# A Minibinder on the Surface of a Nisaea PAS Domain Protein

The surface this binder covers is made of short helical stretches, a loop and parts of several strands. Prolines, leucines and an isoleucine give it a nonpolar patch, and arginines and aspartates supply charge nearby. It belongs to our target, a PAS domain-containing protein from Nisaea.

The target sequence: MQRKQATGIDDLDWVLGYWRSLRRDRIMPSRRDFDPTDIPPKILPHLLLVEVQDGNRFLYRIHGTAHVEAAGWDMTGSYLHELPERGGYRDYIVGIYERLLDEKAPLFTESTIHWKEYVSRSTQRLMMPFSNDGSTVHHVLSVQMFEFVSSDDRLKLNLSDFEGFGETQRYVVHG

The starting binder, 76 residues long: GVKRKIGKIMRIMLAYLAMYEGQGNKPLAAISEKHYNKMKALYDRVDGLPDDDAYDALMIIYRKFISEIADEAAAQ

Predicted complex (target, then binder):
Amino acid sequence: MQRKQATGIDDLDWVLGYWRSLRRDRIMPSRRDFDPTDIPPKILPHLLLVEVQDGNRFLYRIHGTAHVEAAGWDMTGSYLHELPERGGYRDYIVGIYERLLDEKAPLFTESTIHWKEYVSRSTQRLMMPFSNDGSTVHHVLSVQMFEFVSSDDRLKLNLSDFEGFGETQRYVVHG
Amino acid sequence: GVKRKIGKIMRIMLAYLAMYEGQGNKPLAAISEKHYNKMKALYDRVDGLPDDDAYDALMIIYRKFISEIADEAAAQ
Repeated sequence: MQRKQATGIDDLDWVLGYWRSLRRDRIMPSRRDFDPTDIPPKILPHLLLVEVQDGNRFLYRIHGTAHVEAAGWDMTGSYLHELPERGGYRDYIVGIYERLLDEKAPLFTESTIHWKEYVSRSTQRLMMPFSNDGSTVHHVLSVQMFEFVSSDDRLKLNLSDFEGFGETQRYVVHG
Repeated sequence: GVKRKIGKIMRIMLAYLAMYEGQGNKPLAAISEKHYNKMKALYDRVDGLPDDDAYDALMIIYRKFISEIADEAAAQ
């Protein structure tokens, strides 16, 4: 897997720099180091926080409001395995979380997502691991951008309208 | 710890409340007070919560506060 220094996307790279500042000389920062008031308000709606529980169970603790508005439901309190399997998407998401757990470093993905036959958009995701003990990933903070989600004229993303996806890019980002 | 971070956010919400009251902006003042009250309730019960639950709750309240302020400001 390629390793890069940045994503080239300003808002993602801002949070990457914040994650690095919290990590300092450790492999991963602690969740306790994270302070949402440090995050620019424009980025907050794009954040997701997932807890990693025993047996690689992934629990959505925080689901970004930009994504909630697009999906039509709030996944906070739901496990990743509770997502409906649609075109391999759930298995794909499980796979990138498992890769992140192995890498213990930020992971960037880019995909094209298809809803209904006439809606296709790019999405970019940066995932950043957190550890309570310095060795095991206990939380994953993600920033995810959607090309067509906006407050003024946004298309509502609905999980039941999902038709497919294709990953176009994936790489580990140096911590 | 987490209780100190909750207290910090309470002070931020009070600053917003004071600003909107000074502007005569009743809807934004009401939103600021609502979320301050939710954060205060969390502050008062936080010693009985696991840290992760407290961190999740403070983030949810804070993010909702920011979102509601933005939505109301855009509607004005």

The binder meets this surface with its first and third helices. Every structure and binding effect here is computed, and none is measured. Each variant is made from the best design so far, called the reference, and compared with it.

## The middle of the third helix

The binder's Tyr62 rests against Pro36, Thr37 and Leu44 of the target. What does threonine in place of Tyr62 do to the interaction?

It is predicted to loosen it greatly, and the reference keeps its tyrosine. The variant cannot be placed on the target with any confidence, so we have no new contacts to inspect. Threonine is probably too short and polar to cover what the ring covers.

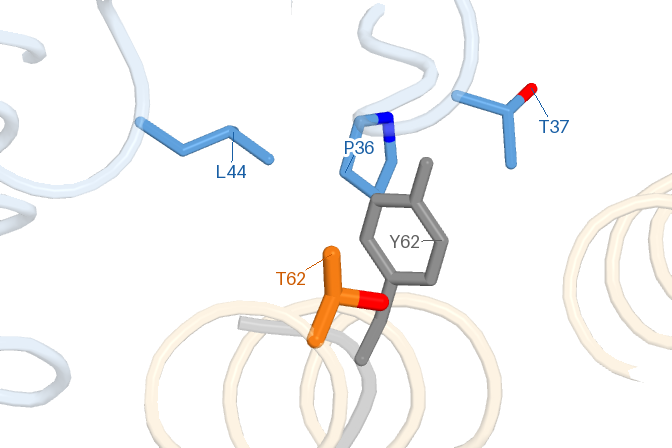
Threonine in place of binder Tyr62, with the old side chain in gray, the new one in orange, and target Pro36, Thr37 and Leu44 in blue. These views use one predicted model apiece and draw its polar contacts as dashes; the text counts only contacts that most of the models share.

One turn earlier, the binder's Met59 lies against the target's Phe34, Leu47 and Ile62. With valine in place of Met59, does the binder hold the target more or less avidly?

More avidly, the prediction says, and this variant becomes the reference. Val59 touches target Pro36 and Ile62, and the binder's Asp56 now reaches that isoleucine too. A compact side chain may let the helix settle closer, and valine has less flexibility to give up on binding than methionine.

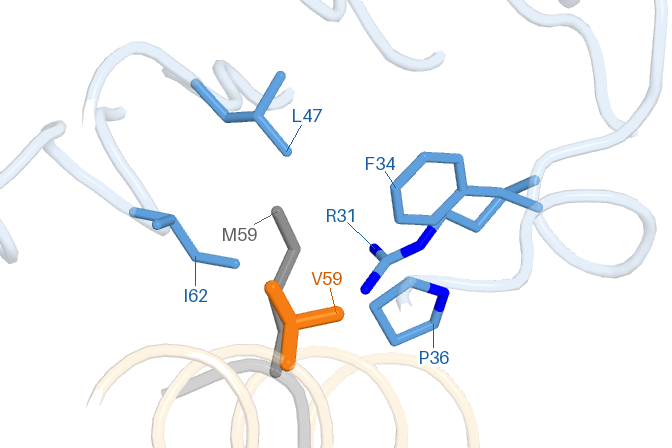
Valine in place of binder Met59, among target Phe34, Pro36, Leu47 and Ile62.

Return to the binder's ring over target Pro36, Thr37 and Leu44. Might a variant with isoleucine in place of Tyr62 be expected to bind more poorly?

Yes, far poorer binding is expected, and tyrosine stays. Again no reliable arrangement of the complex emerges. Isoleucine is thoroughly nonpolar, so greasiness alone seems insufficient here; the reach and flat face of the ring may matter as well.

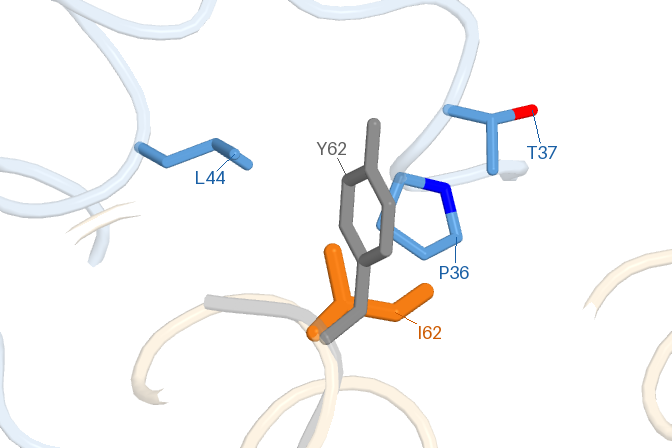
Isoleucine in place of binder Tyr62, laid onto the earlier design's pose beside target Pro36, Thr37 and Leu44.

Next door, the binder's Arg63 leans on target Leu44 and hydrogen-bonds to the backbone of target His63. Is isoleucine in place of Arg63 deleterious to binding?

No, it is computed to be advantageous, and Ile63 joins Val59 in the reference. The hydrogen bond goes, but isoleucine touches both Leu44 and Ile62 of the target. Elsewhere, binder Asp52 gains a salt bridge to target Arg32 and binder Ser67 meets target Thr65, while binder Asp56 leaves target Ile62. This nonpolar spot plausibly prefers a compact hydrocarbon to a charged group that must shed water.

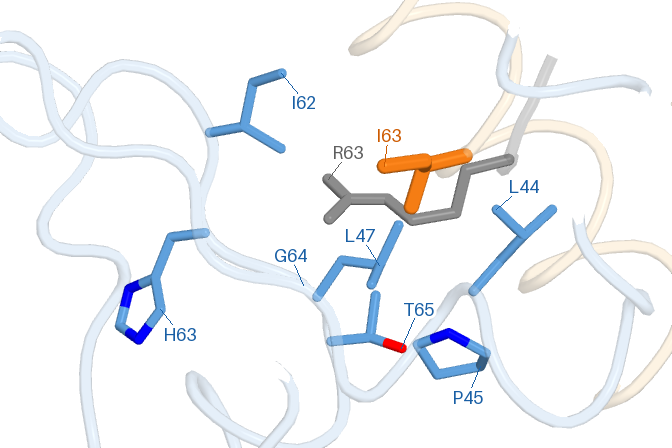
Isoleucine in place of binder Arg63, near target Leu44, Leu47, Ile62, His63 and Thr65.

## The first helix and the target's loop

In the reference, the binder's Lys5 only grazes target Arg32 and Asp35. What does glutamate in place of Lys5 do to the interaction?

It loosens the modelled interaction, so lysine is retained. Glu5 puts a negative charge close to target Asp35, and repulsion is the likely cost, despite a new contact between binder Lys8 and target Thr37. A residue can touch very little and still matter through its charge.

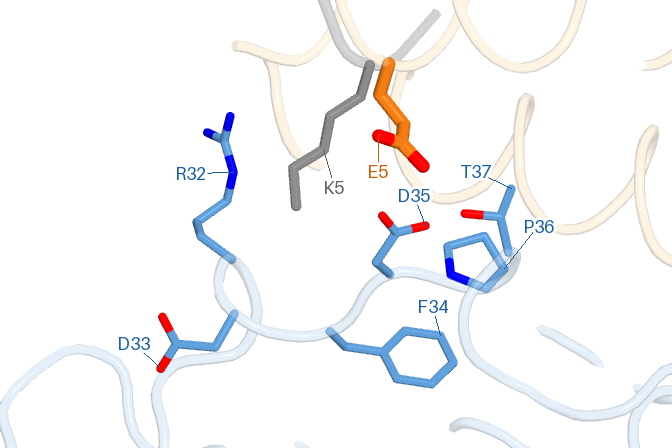
Glutamate in place of binder Lys5, beside the target stretch from Arg32 to Thr37.

A turn along, the binder's Ile9 sits against target Thr37. With valine in place of Ile9, is binding more or less avid?

Apparently neither: predicted binding is about the same, and the reference stands. Valine, one carbon smaller, only brushes Thr37, and binder Leu58 loses its contact with target Pro36. This suggests that isoleucine's packing on the threonine is worth little.

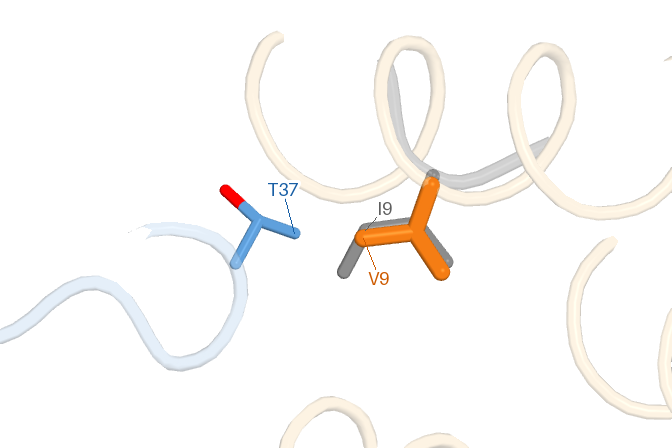
Valine in place of binder Ile9, opposite target Thr37.

## The patch around the target's Leu44

The binder's Ile63 touches target Leu44 and Ile62. Might we expect poorer binding with phenylalanine in place of Ile63?

Yes, poorer binding is expected, and the mutation is dropped. The ring keeps both partners and adds target Pro36 and Leu47, but binder Ser67 comes away from target Thr65. Perhaps the extra bulk props this end of the helix off the surface. Touching more residues need not mean fitting better.

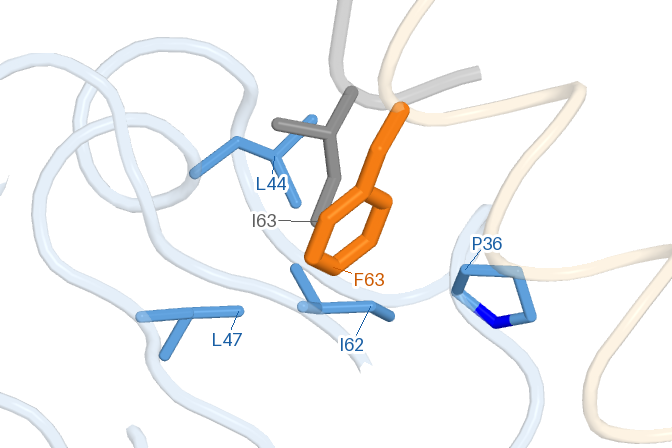
Phenylalanine in place of binder Ile63, among target Pro36, Leu44, Leu47 and Ile62.

Stay at that position, facing target Leu44 and Ile62. Is valine in place of Ile63 deleterious?

No, it is predicted to be neutral, and the reference keeps isoleucine. Valine touches the same partners, and binder Tyr55 gains a backbone hydrogen bond to target Arg31. Both side chains are nonpolar and branch next to the backbone, which may be why either serves.

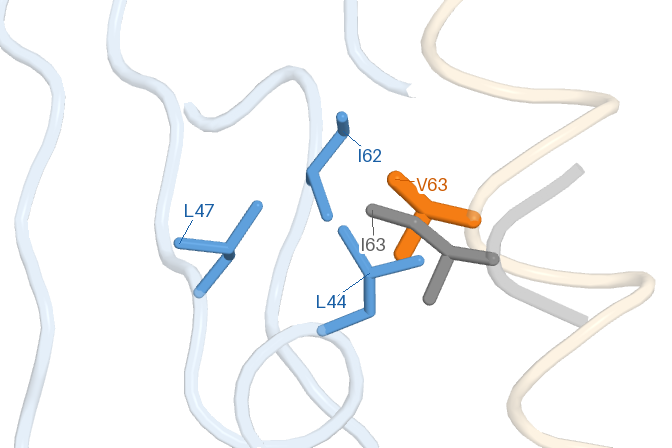
Valine in place of binder Ile63, with target Leu44, Leu47 and Ile62.

And what does asparagine in place of Ile63 do, at the same contact with target Leu44 and Ile62?

It sharply loosens the computed interaction, so isoleucine remains. Asn63 touches target Leu44 and hydrogen-bonds to its backbone, but loses target Ile62. The binder's salt bridges from Lys8 to target Asp35, and from Asp51 and Asp52 to target Arg32, also go, although binder Asp52 picks up target Arg31 and binder Lys5 meets Asp35. Since asparagine is fairly close to valine in size, polarity is the likelier problem: the hydrogen bond may not repay the cost of stripping water from an amide.

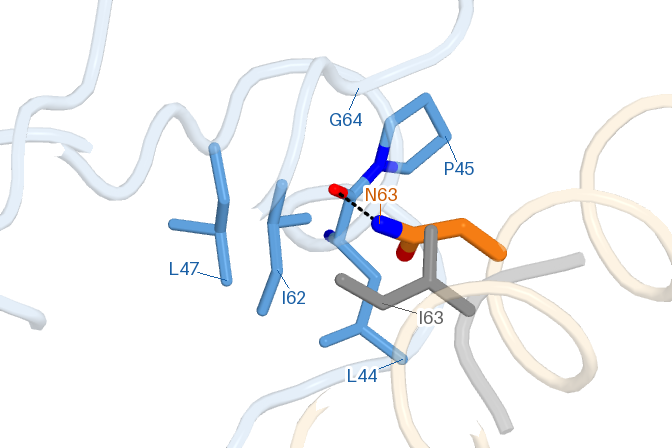
Asparagine in place of binder Ile63, near target Leu44, Pro45, Leu47 and Ile62.

## Where both helices meet the target's Thr37

Binder Tyr62 still spans target Pro36, Thr37 and Leu44. With histidine in place of Tyr62, does the binder bind more or less avidly?

Much less avidly, by prediction, and the reference is unchanged. Of those partners histidine keeps only Pro36, while binder Lys8 gains contact with Thr37. Its ring is aromatic, but probably too small and polar for this patch.

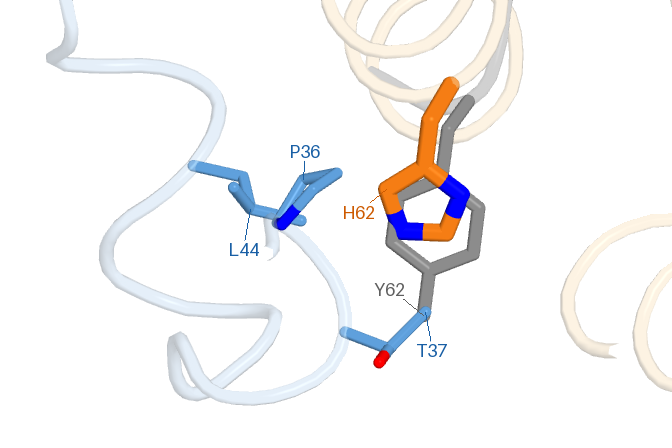
Histidine in place of binder Tyr62, facing target Pro36, Thr37 and Leu44.

From the first helix, binder Ile9 presses on the same Thr37. Might alanine in place of Ile9 be expected to weaken binding?

No, it is expected to bind far better, and Ala9 enters the reference. Alanine hardly reaches Thr37, but binder Lys5 now lies against target Asp35 and binder Lys8 gains a salt bridge to target Asp38. Binder Asp52 loses its bridge to target Arg32.

Why would alanine differ from valine, when both merely skim the threonine? Their own contacts do not tell us. Removing the branch that valine and isoleucine share may let the lysines approach the target's aspartates, and alanine also favors a helix more than either.

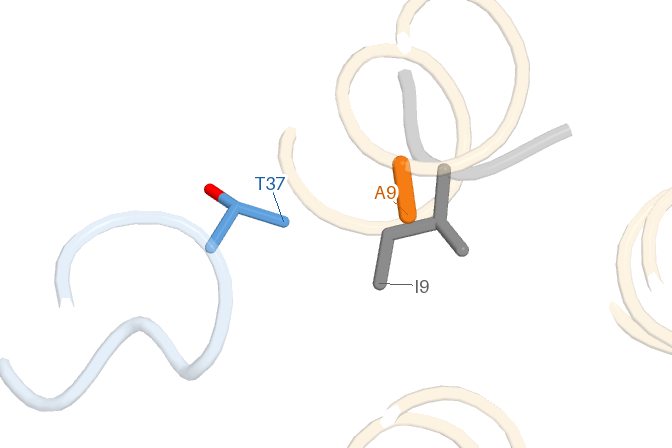
Alanine in place of binder Ile9, opposite target Thr37.

In this new reference, consider the binder's tyrosine on target Pro36, Thr37 and Leu44. Is arginine in place of Tyr62 deleterious?

Yes, severely so in the prediction, and it is not carried forward. Arginine retains only Leu44. Binder Asp51 and Tyr55 both let go of target Arg32, and new contacts from binder Asp52, Tyr55 and Ile63 to target Arg31, Pro36 and Thr65, respectively, do not appear to compensate. A long, charged chain seems a poor substitute for a broad nonpolar face.

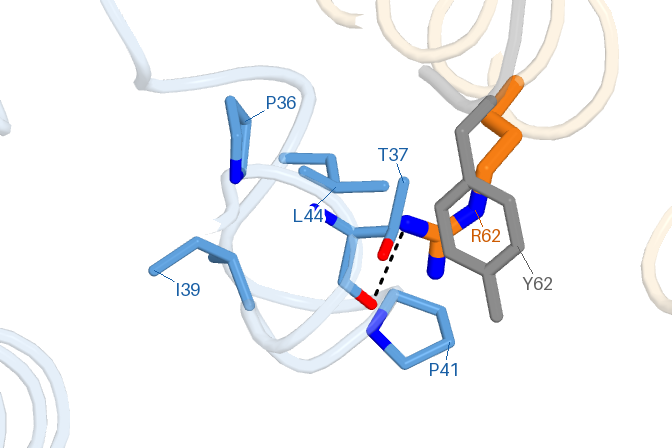
Arginine in place of binder Tyr62, among target Pro36, Thr37, Ile39, Pro41 and Leu44.

## Along the length of the third helix

The binder's Lys64 has no lasting contact with the target. What does aspartate in place of Lys64 do to the interaction?

Nothing notable: the predicted interaction holds, and the reference keeps lysine. Asp64 only just reaches target Thr65. The charge reversal probably matters little because this side chain has no close charged partner on the target.

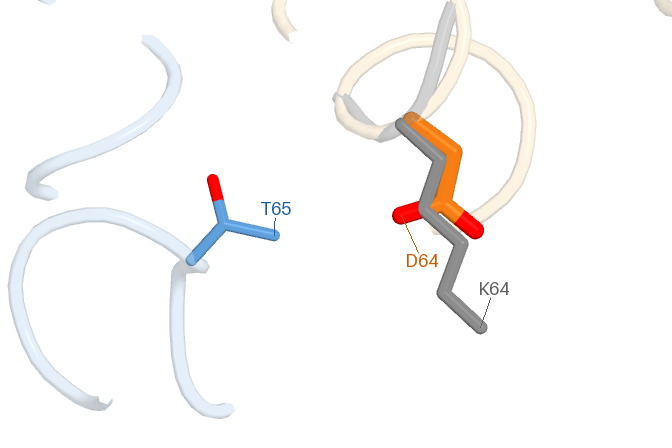
Aspartate in place of binder Lys64, near target Thr65.

Now take phenylalanine in place of Tyr62, where the binder covers target Pro36, Thr37 and Leu44. Is the target bound more or less avidly?

Neither, it seems; computed binding looks unchanged, and tyrosine stays. Phenylalanine touches the same residues. As it lacks only the hydroxyl, we can infer that the six-membered ring does the work, which fits the losses with threonine, isoleucine, histidine and arginine.

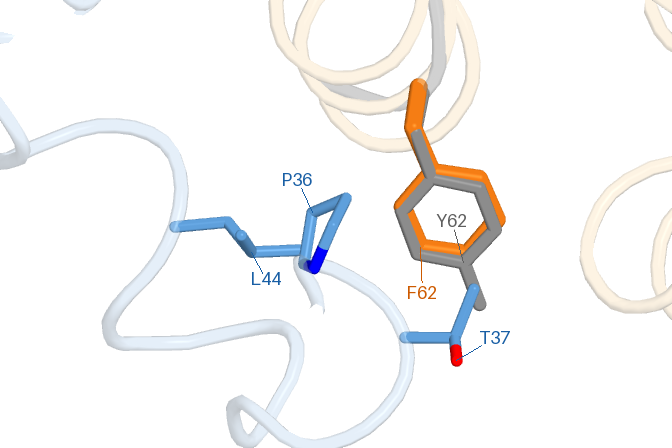
Phenylalanine in place of binder Tyr62, against target Pro36, Thr37 and Leu44.

Near the start of the helix, binder Asp52 now forms a salt bridge with target Arg31. Might glutamate in place of Asp52 give poorer binding?

No, similar binding is expected, and aspartate is kept. Glu52 preserves the bridge, lies against Arg31 and adds a hydrogen bond to target His139. The shared negative charge may be what counts, with the extra contacts offset by the cost of ordering a longer side chain.

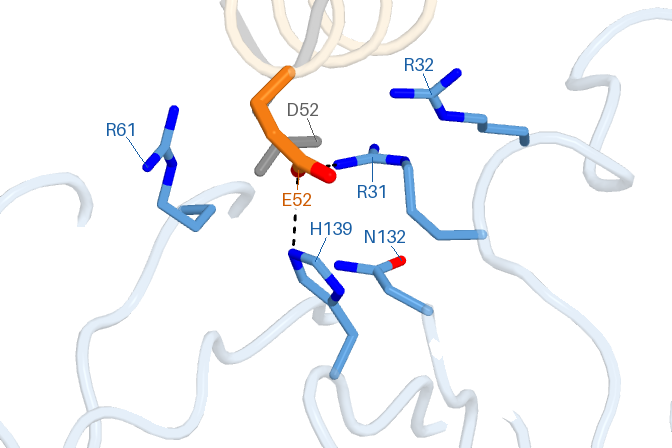
Glutamate in place of binder Asp52, with target Arg31, Arg32, Arg61 and His139.

The binder's Leu58 rests on target Pro36. Is lysine in place of Leu58 deleterious to binding?

Yes, it is predicted to be strongly deleterious, and leucine stays. Lys58 loses the proline and makes only glancing contact with target Phe34 and Asp35. Binder Lys5 loses its hold on target Arg32 and Asp35, and binder Lys8 its bridge to Asp35, although binder Asp52 and Ile63 gain target Arg32 and Pro36, respectively. A charge here likely both sacrifices nonpolar packing and unsettles the first helix's contacts.

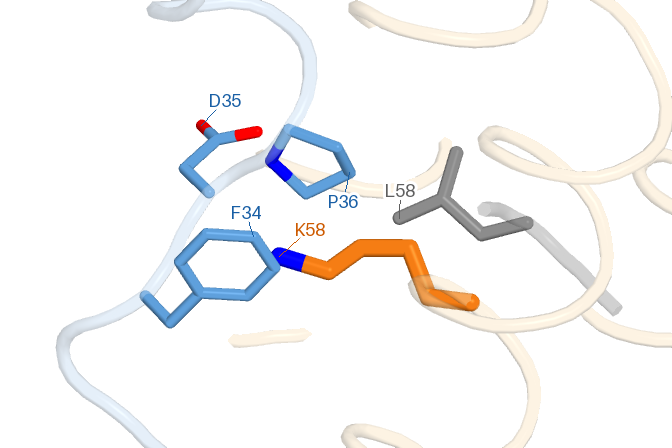
Lysine in place of binder Leu58, beside target Phe34, Asp35 and Pro36.

## The whole interface

The best design carries alanine in place of Ile9, valine in place of Met59 and isoleucine in place of Arg63. It is predicted to bind far better than the start, with a confidently modelled interface.

Its sequence: GVKRKIGKAMRIMLAYLAMYEGQGNKPLAAISEKHYNKMKALYDRVDGLPDDDAYDALVIIYIKFISEIADEAAAQ

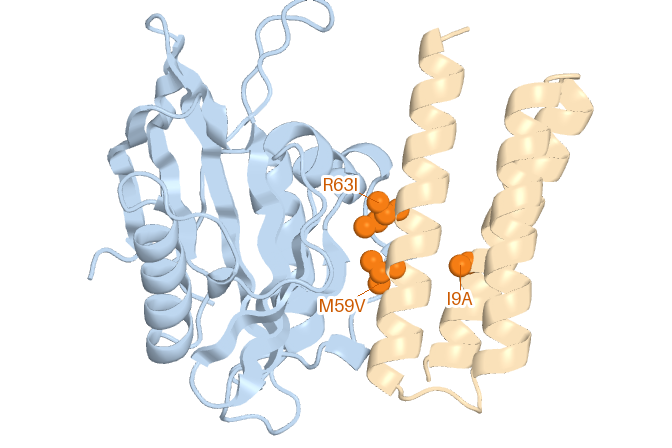
The final complex, with the target in pale blue, the binder in pale orange and the side chains that differ from the start as orange spheres.

So what does this target want? At the center, the predictions favor nonpolar side chains of particular shapes over target Pro36, Leu44 and Ile62. On the binder, that means tyrosine or phenylalanine at 62, isoleucine or valine at 63, valine over methionine at 59, and leucine over lysine at 58. On the first helix, they favor alanine at 9 over a branched residue.

Around that center, the modelled charges are complementary. Binder Lys5 and Lys8 face the target's acidic stretch at Asp35 and Asp38, while binder aspartates 51, 52, 53 and 56 meet target Arg31, Arg32 and Arg61, with binder Tyr55 alongside. Of these binder positions only 5 and 52 are varied, so the roles of the others rest on the modelled structure alone.

The predictions argue against anything short of a large aromatic ring at binder position 62, bulk or polarity at 63, lysine at 58, and a negative charge at 5.